# A minibinder for a bacterial DUF5615 domain-containing protein

The binder covered a surface of the target, a bacterial DUF5615 domain-containing protein, where a helix lies beside the C-terminal strand. This surface offered hydrophobic side chains to pack against, a strand backbone to pair with, and charged residues around its edges. All structures and binding outcomes described here were computational predictions, and none came from an assay.

Target sequence: MTIWVDAHLSPAIATWITITFGITALALRDVGLRDAEDPEIFEAARAREVIFMTKDSDFADLVDRFGSPPQVIWLTCGNTSNARLKEILNSTLPEALELLRSGEALVEIRRD

Starting binder, 80 residues: MLVLTMQDTPELLRLARRVYREVSRHAEEVRMRRRGGFITLSVLAPDPAARRTILQILIEGAQEIRREYPRARHRPRIQV

Predicted starting complex, target first:
Amino acid sequence: MTIWVDAHLSPAIATWITITFGITALALRDVGLRDAEDPEIFEAARAREVIFMTKDSDFADLVDRFGSPPQVIWLTCGNTSNARLKEILNSTLPEALELLRSGEALVEIRRD
Amino acid sequence: MLVLTMQDTPELLRLARRVYREVSRHAEEVRMRRRGGFITLSVLAPDPAARRTILQILIEGAQEIRREYPRARHRPRIQV
């Protein structure tokens, strides 16, 4: 199980996920896709069967239309600091991962 | 709050009503809305144990949708 973290999210989020949950998480820059367009990112994520974490609804739409792989974690929690995003993920990411393991193609994470 | 979203079809509305009844046994509040071609169930759990039970009910509902209605235009979606 590998998570790719979209470029609009800090690469520090990928490092934090890896350390906190023991799951490989990589920023797009670390897989050579920092400046790639959405179709290239989607195809690469599909080929590697990764979970793609993003705030962008376009990827949620893509996986809804074309199915997994990839799977998508869609963040709808708005503009947040890195610290606030970590708080949200600390309580919600374990549940999101359970949903993905159960066969969900797309999981939405929203702030309470 | 946990949210399950599905396509609004007669078959899935019946499923949504069954899920509504099941989560209602554990929830502090349950709300069903039909908007834009979608059915949403929003569920507020009173405590962490109820939340885990409700989440499992929603997981099973989403799995049933995928198994029984594989040609639906939109996949079920769960918000955590």

Helix 2 of the starting binder lay against the target's helix and the loop after it, from E95 to E104. Binder strand 4 paired with the target's backbone at E108 and R110 and also reached target D64. Each mutant was made from, and compared with, the working design, meaning the best design up to that point.

## 1. R to M at position 51

For the R to M mutant at position 51, the predicted binding affinity declined sharply. R51, in binder helix 2, had formed a salt bridge with target E95, and the mutant could not be placed reliably on the target. Methionine is long but uncharged, so the lost charge pairing was a likely cause.

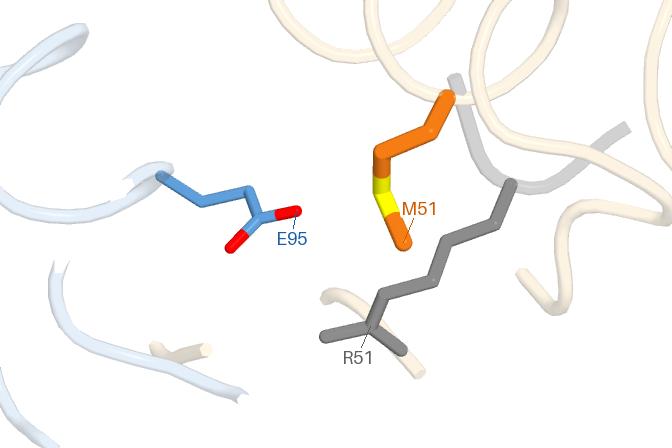
R to M at binder position 51 beside target E95, with the old side chain gray, the new one orange and the target's residues blue. The close-ups each come from a single predicted structure, whose polar contacts are dashed; the description keeps to bonds found in a majority of the models.

## 2. R to M at position 66

Scoring R to M at position 66 suggested much poorer binding to the target. This helix 2 arginine had hydrogen-bonded to the backbone of target S102, rested against G103 and E104, and formed a salt bridge with E104. No dependable binding arrangement emerged for the mutant, probably because methionine cannot supply those polar interactions.

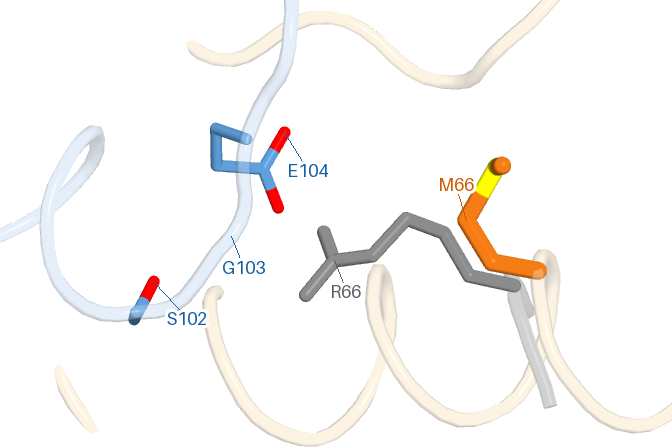
R to M at binder position 66, with target S102, G103 and E104.

## 3. Q to N at position 79

With Q to N at position 79, the binder was expected to bind far less tightly. Q79, in binder strand 4, had lain against target E108 and R110 and hydrogen-bonded to R110. Asparagine keeps the amide on a shorter side chain, but the mutant's placement was uncertain, and the contacts did not explain so large a loss.

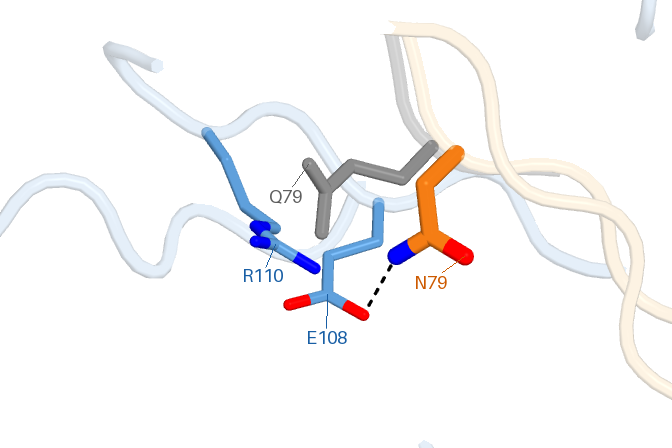
Q to N at binder position 79, with target E108 and R110.

## 4. V to Y at position 80

For the V to Y mutant at position 80, the computed affinity fell steeply. The binder's last residue had packed against target T92, E95 and I109 while its backbone paired with E108 and R110. The mutant gave no convincing complex, perhaps because the bulky ring did not fit where valine had.

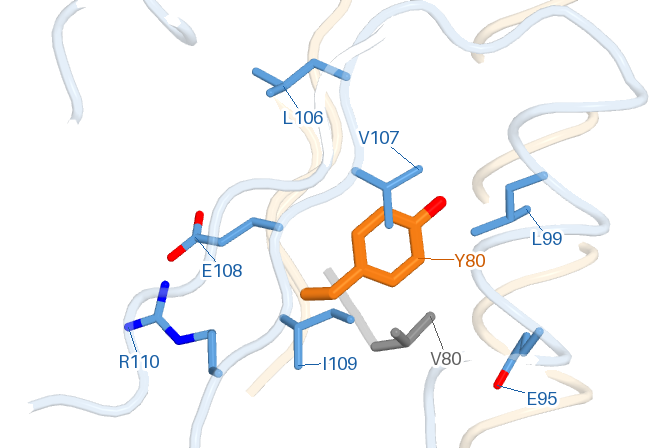
V to Y at binder position 80, with target E95, L99 and L106 through R110.

## 5. I to V at position 59

Scoring I to V at position 59 suggested poorer binding. In binder helix 2, isoleucine had touched target E98 and L99, whereas valine reached only L99. Binder R66 also lost its hydrogen bond to target S102 and its contact with G103. The smaller side chain may have filled the space between the helices less well.

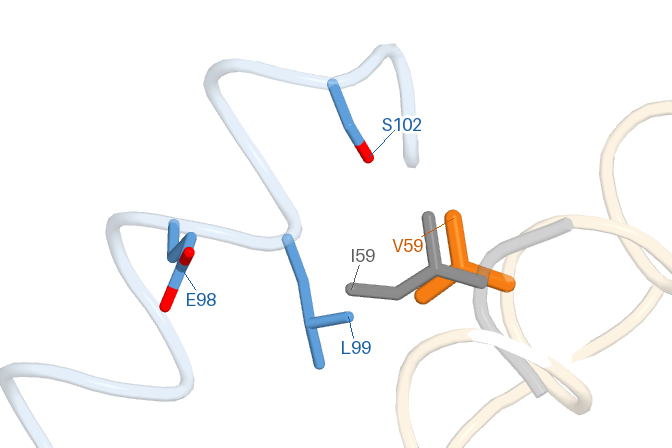
I to V at binder position 59, with target E98, L99 and S102.

## 6. R to A at position 75

With R to A at position 75, the binder was expected to bind less tightly. R75, in binder strand 4, had hydrogen-bonded to target D64 through both its backbone and its side chain, and had rested on target G67. Alanine only grazed D64, suggesting that arginine's reach helped secure this end of the strand.

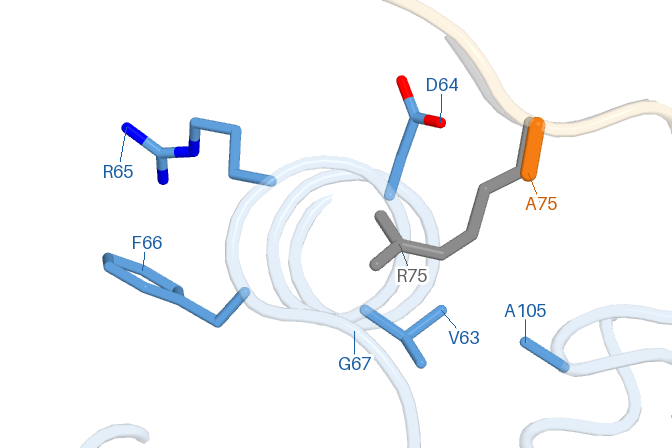
R to A at binder position 75, with target V63 through G67 and A105.

## 7. I to E at position 78

For the I to E mutant at position 78, the modelled affinity dropped greatly. I78, in binder strand 4, had packed against target L99 and paired with the backbone of target E108. The mutant had no reliable position on the target. Burying a carboxylate against leucine is costly, which probably accounted for the loss.

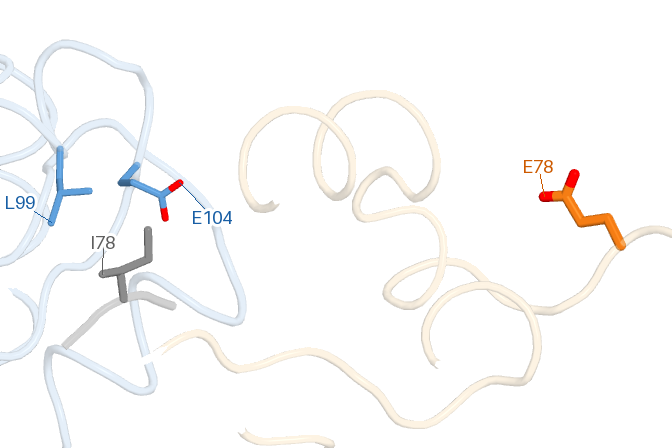
I to E at binder position 78, with the mutant laid onto the earlier design's pose beside target L99 and E104.

## 8. R to I at position 66

Scoring R to I at position 66 suggested far weaker binding, and the modelled complex was again uncertain. Like methionine, isoleucine cannot replace arginine's hydrogen bond to target S102 or its salt bridge with E104. Hydrophobic bulk, whether flexible or branched, seemed a poor match for this loop.

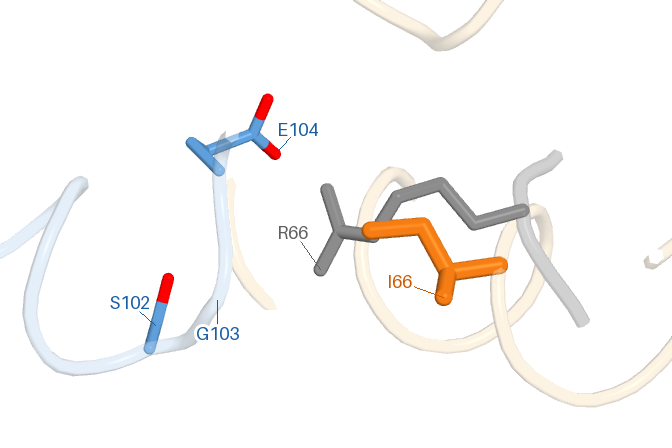
R to I at binder position 66, with target S102, G103 and E104.

## 9. R to Q at position 75

With R to Q at position 75, the binder was expected to hold the target less tightly. The hydrogen bonds to target D64 and the packing against G67 gave way to a faint contact with D64. Glutamine can donate hydrogen bonds, so polarity alone apparently could not replace arginine's length or charge.

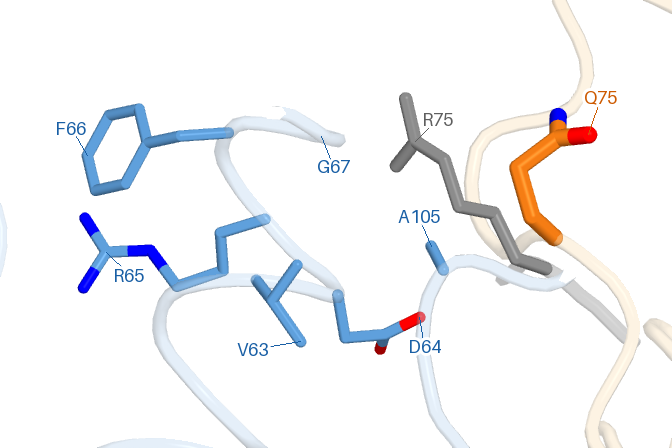
R to Q at binder position 75, with target V63 through G67 and A105.

## 10. A to L at position 62

For the A to L mutant at position 62, the predicted affinity declined severely. This helix 2 alanine had only brushed target E104, and with leucine no trustworthy complex was found. A residue with little contact may still have little room: leucine could have crowded the target's loop or the binder's own fold.

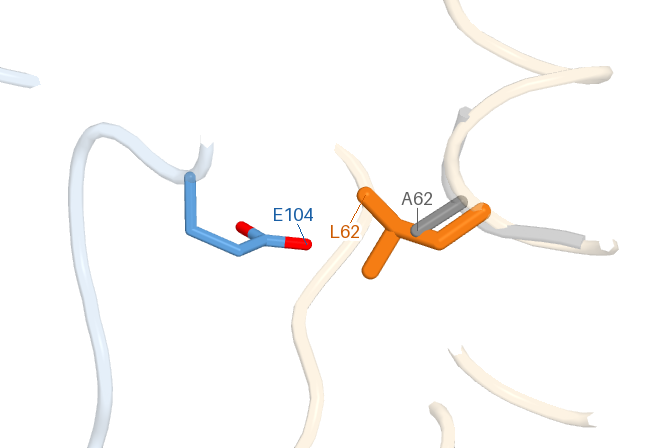
A to L at binder position 62, with target E104.

## 11. I to M at position 59

Scoring I to M at position 59 suggested much better binding. Isoleucine had contacted target E98 and L99, while methionine lay against L99 and S102. Taken with the valine mutant, this suggested that a longer, more flexible hydrophobic side chain fitted the target's helix better. The mutation was carried forward into the working design.

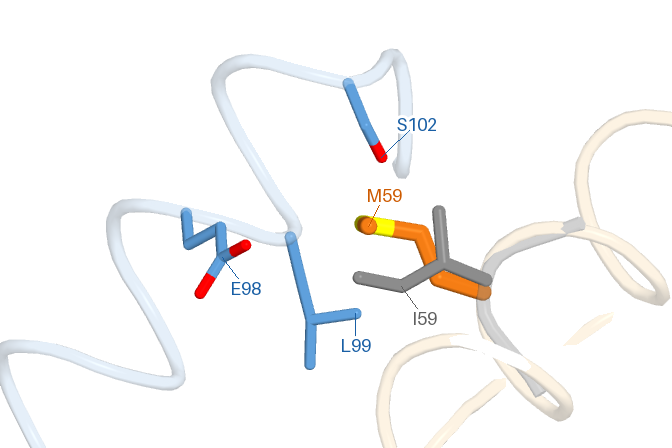
I to M at binder position 59, with target E98, L99 and S102.

## 12. R to N at position 75

With R to N at position 75, the binder was expected to bind less tightly. In the working design, R75 had packed against target D64 and hydrogen-bonded to the backbone of V63 and D64. Asparagine kept only the bond from its own backbone to D64, probably being too short for the rest. New packing of binder H74 against D64 did not compensate.

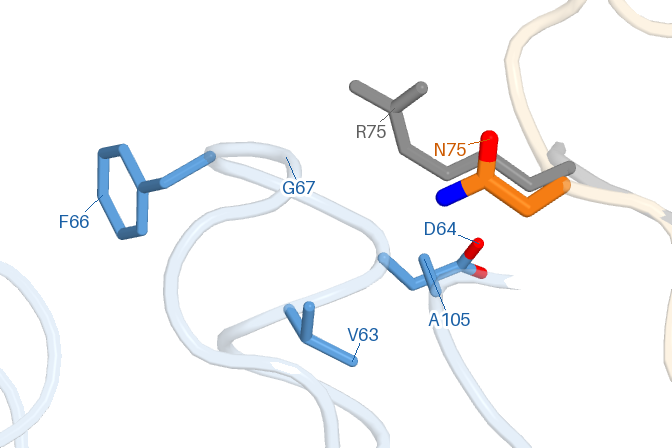
R to N at binder position 75, with target V63, D64, F66, G67 and A105.

## 13. Q to E at position 79

For the Q to E mutant at position 79, the computed affinity fell sharply. Glutamate kept glutamine's packing against target E108 and R110 and gained a salt bridge with R110, but it also put a negative charge close to E108. That repulsion plausibly outweighed the new attraction.

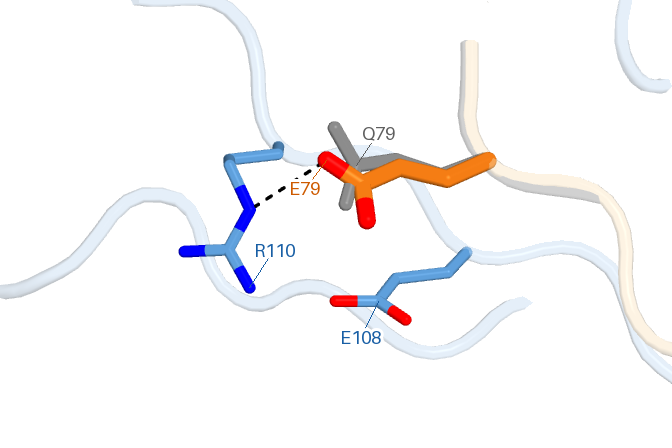
Q to E at binder position 79, with target E108 and R110.

## 14. Q to D at position 63

Scoring Q to D at position 63 suggested much poorer binding. Q63, in binder helix 2, had hydrogen-bonded to the backbone of target S102, which aspartate scarcely reached. Binder R75 also lost its bond to the backbone of target V63. Aspartate is shorter, lacks the amide donor and brings negative charge to an acidic region, and any of these could have contributed.

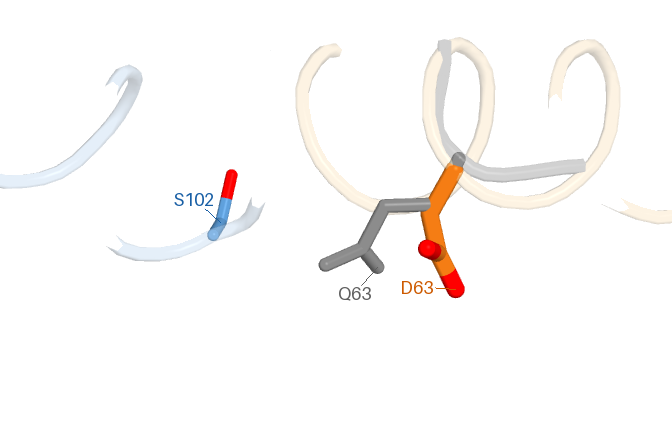
Q to D at binder position 63, with target S102.

## 15. Q to A at position 79

With Q to A at position 79, the binder was expected to bind about as tightly as before. Alanine still sat against target E108 and R110, so the glutamine amide seemed to add little in this design. The working design kept Q79.

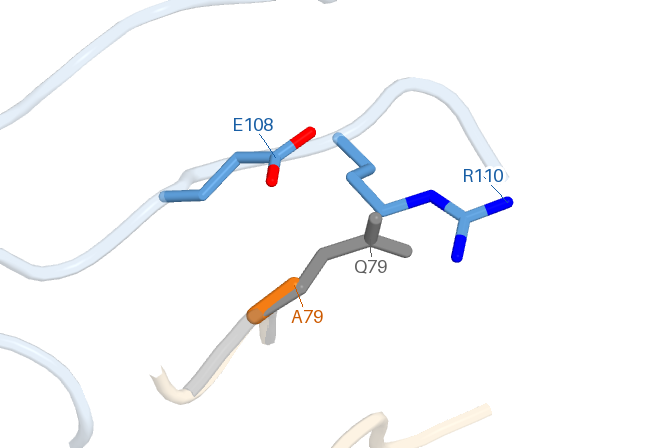
Q to A at binder position 79, with target E108 and R110.

## 16. P to M at position 76

For the P to M mutant at position 76, the predicted affinity improved greatly. This strand 4 proline had made only glancing contact with target E104. Methionine packed against target L99 and E104, and its backbone hydrogen-bonded to that of E108. Proline lacks a backbone NH and restricts a strand's shape, so the gain may have come from better strand pairing as well as added packing.

The binder also shifted on the target. Binder R51 gained packing against target E95, binder R52 formed a salt bridge with target E98, and binder H74 moved its hydrogen bond from target D64 to E104. Meanwhile, binder Q63 lost its bond to target S102, and binder R66 its packing against target E104. This mutant became the working design.

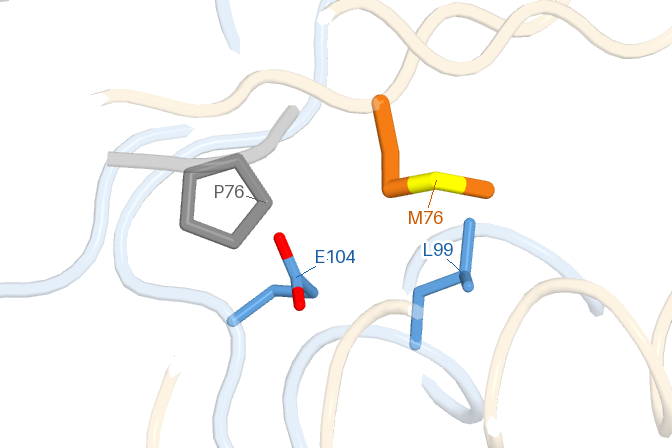
P to M at binder position 76, with the old binder laid onto the new pose beside target L99 and E104.

## 17. I to R at position 78

Scoring I to R at position 78 suggested far poorer binding. By now, binder I78 was nestled among target T92, E95, A96, L99 and V107, with its backbone paired to E108 and R110. The mutant could not be placed with confidence. Given the similar result with glutamate, this largely hydrophobic site appeared to disfavor either charge.

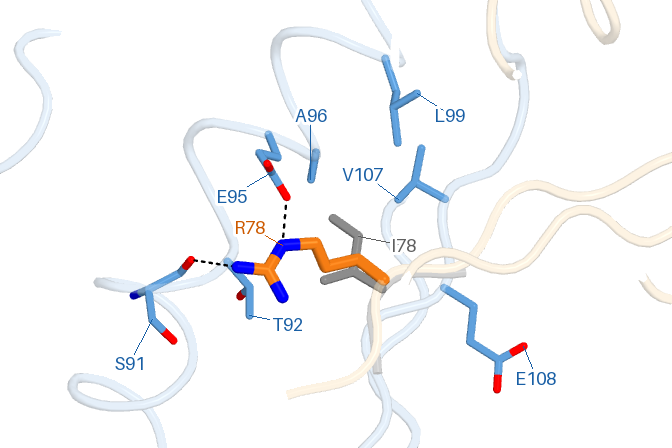
I to R at binder position 78, with target residues including T92, E95, A96, L99 and V107.

## 18. Q to E at position 79

With Q to E at position 79, now in the design carrying M76, the binder was expected to bind about as tightly. Glutamate stayed against target R110 but lost glutamine's hydrogen bond to D112, while binder R77 gained a salt bridge with target E108. Unlike in mutant 13, position 79 made no close approach to E108, which may explain why the same mutation was tolerated. It was not carried forward.

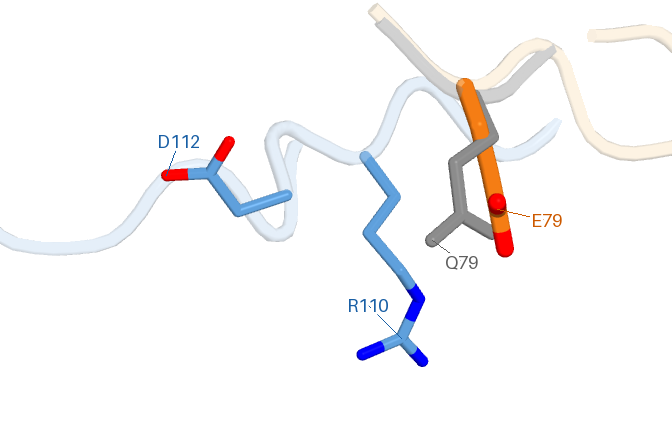
Q to E at binder position 79, with target R110 and D112.

## 19. R to E at position 66

For the R to E mutant at position 66, the modelled affinity declined. Arginine's hydrogen bond to target S102, packing against G103 and salt bridge with E104 all disappeared, and glutamate made no lasting contact, as might be expected of an acid near E104. Binder Q63 regained its bond to the backbone of target S102, which may have softened the loss.

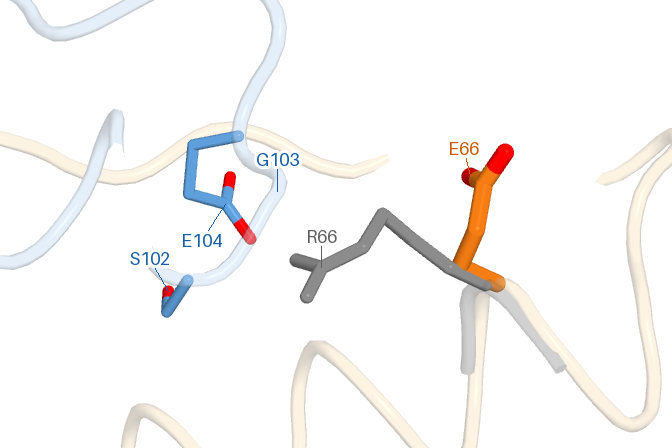
R to E at binder position 66, with target S102, G103 and E104.

## The final design and what the target favored

The best design carried I to M at position 59 and P to M at position 76. It was predicted to bind far better than the starting binder, and its interface was modelled with confidence.

Final binder: MLVLTMQDTPELLRLARRVYREVSRHAEEVRMRRRGGFITLSVLAPDPAARRTILQILMEGAQEIRREYPRARHRMRIQV

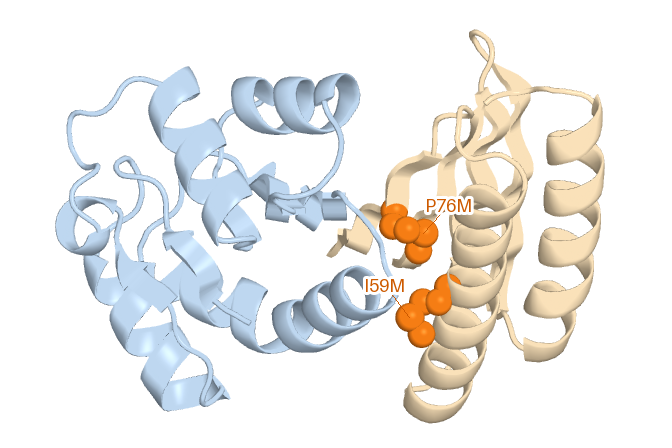
The whole final complex, with the target pale blue, the binder pale orange and the side chains that differ from the start as orange spheres.

The predictions favored a hydrophobic center around target L99, built from binder L55, methionines at 59 and 76, and isoleucine at 78. Beside it, they favored a strand whose backbone at positions 76, 78 and 80 paired with target E108 and R110. Around the edge, they favored arginines at binder positions 51, 66 and 75, facing target E95, E104 and D64 respectively.

The predictions disfavored replacing those arginines, shortening binder residue 59, keeping proline at 76 or putting a charge at 78. Leucine at 62, aspartate at 63 and tyrosine at 80 also fared poorly, though each was tried only before the binder shifted. Position 79 depended on its setting: asparagine was disfavored in the starting design, alanine was tolerated later, and glutamate was tolerated only when it lay clear of target E108.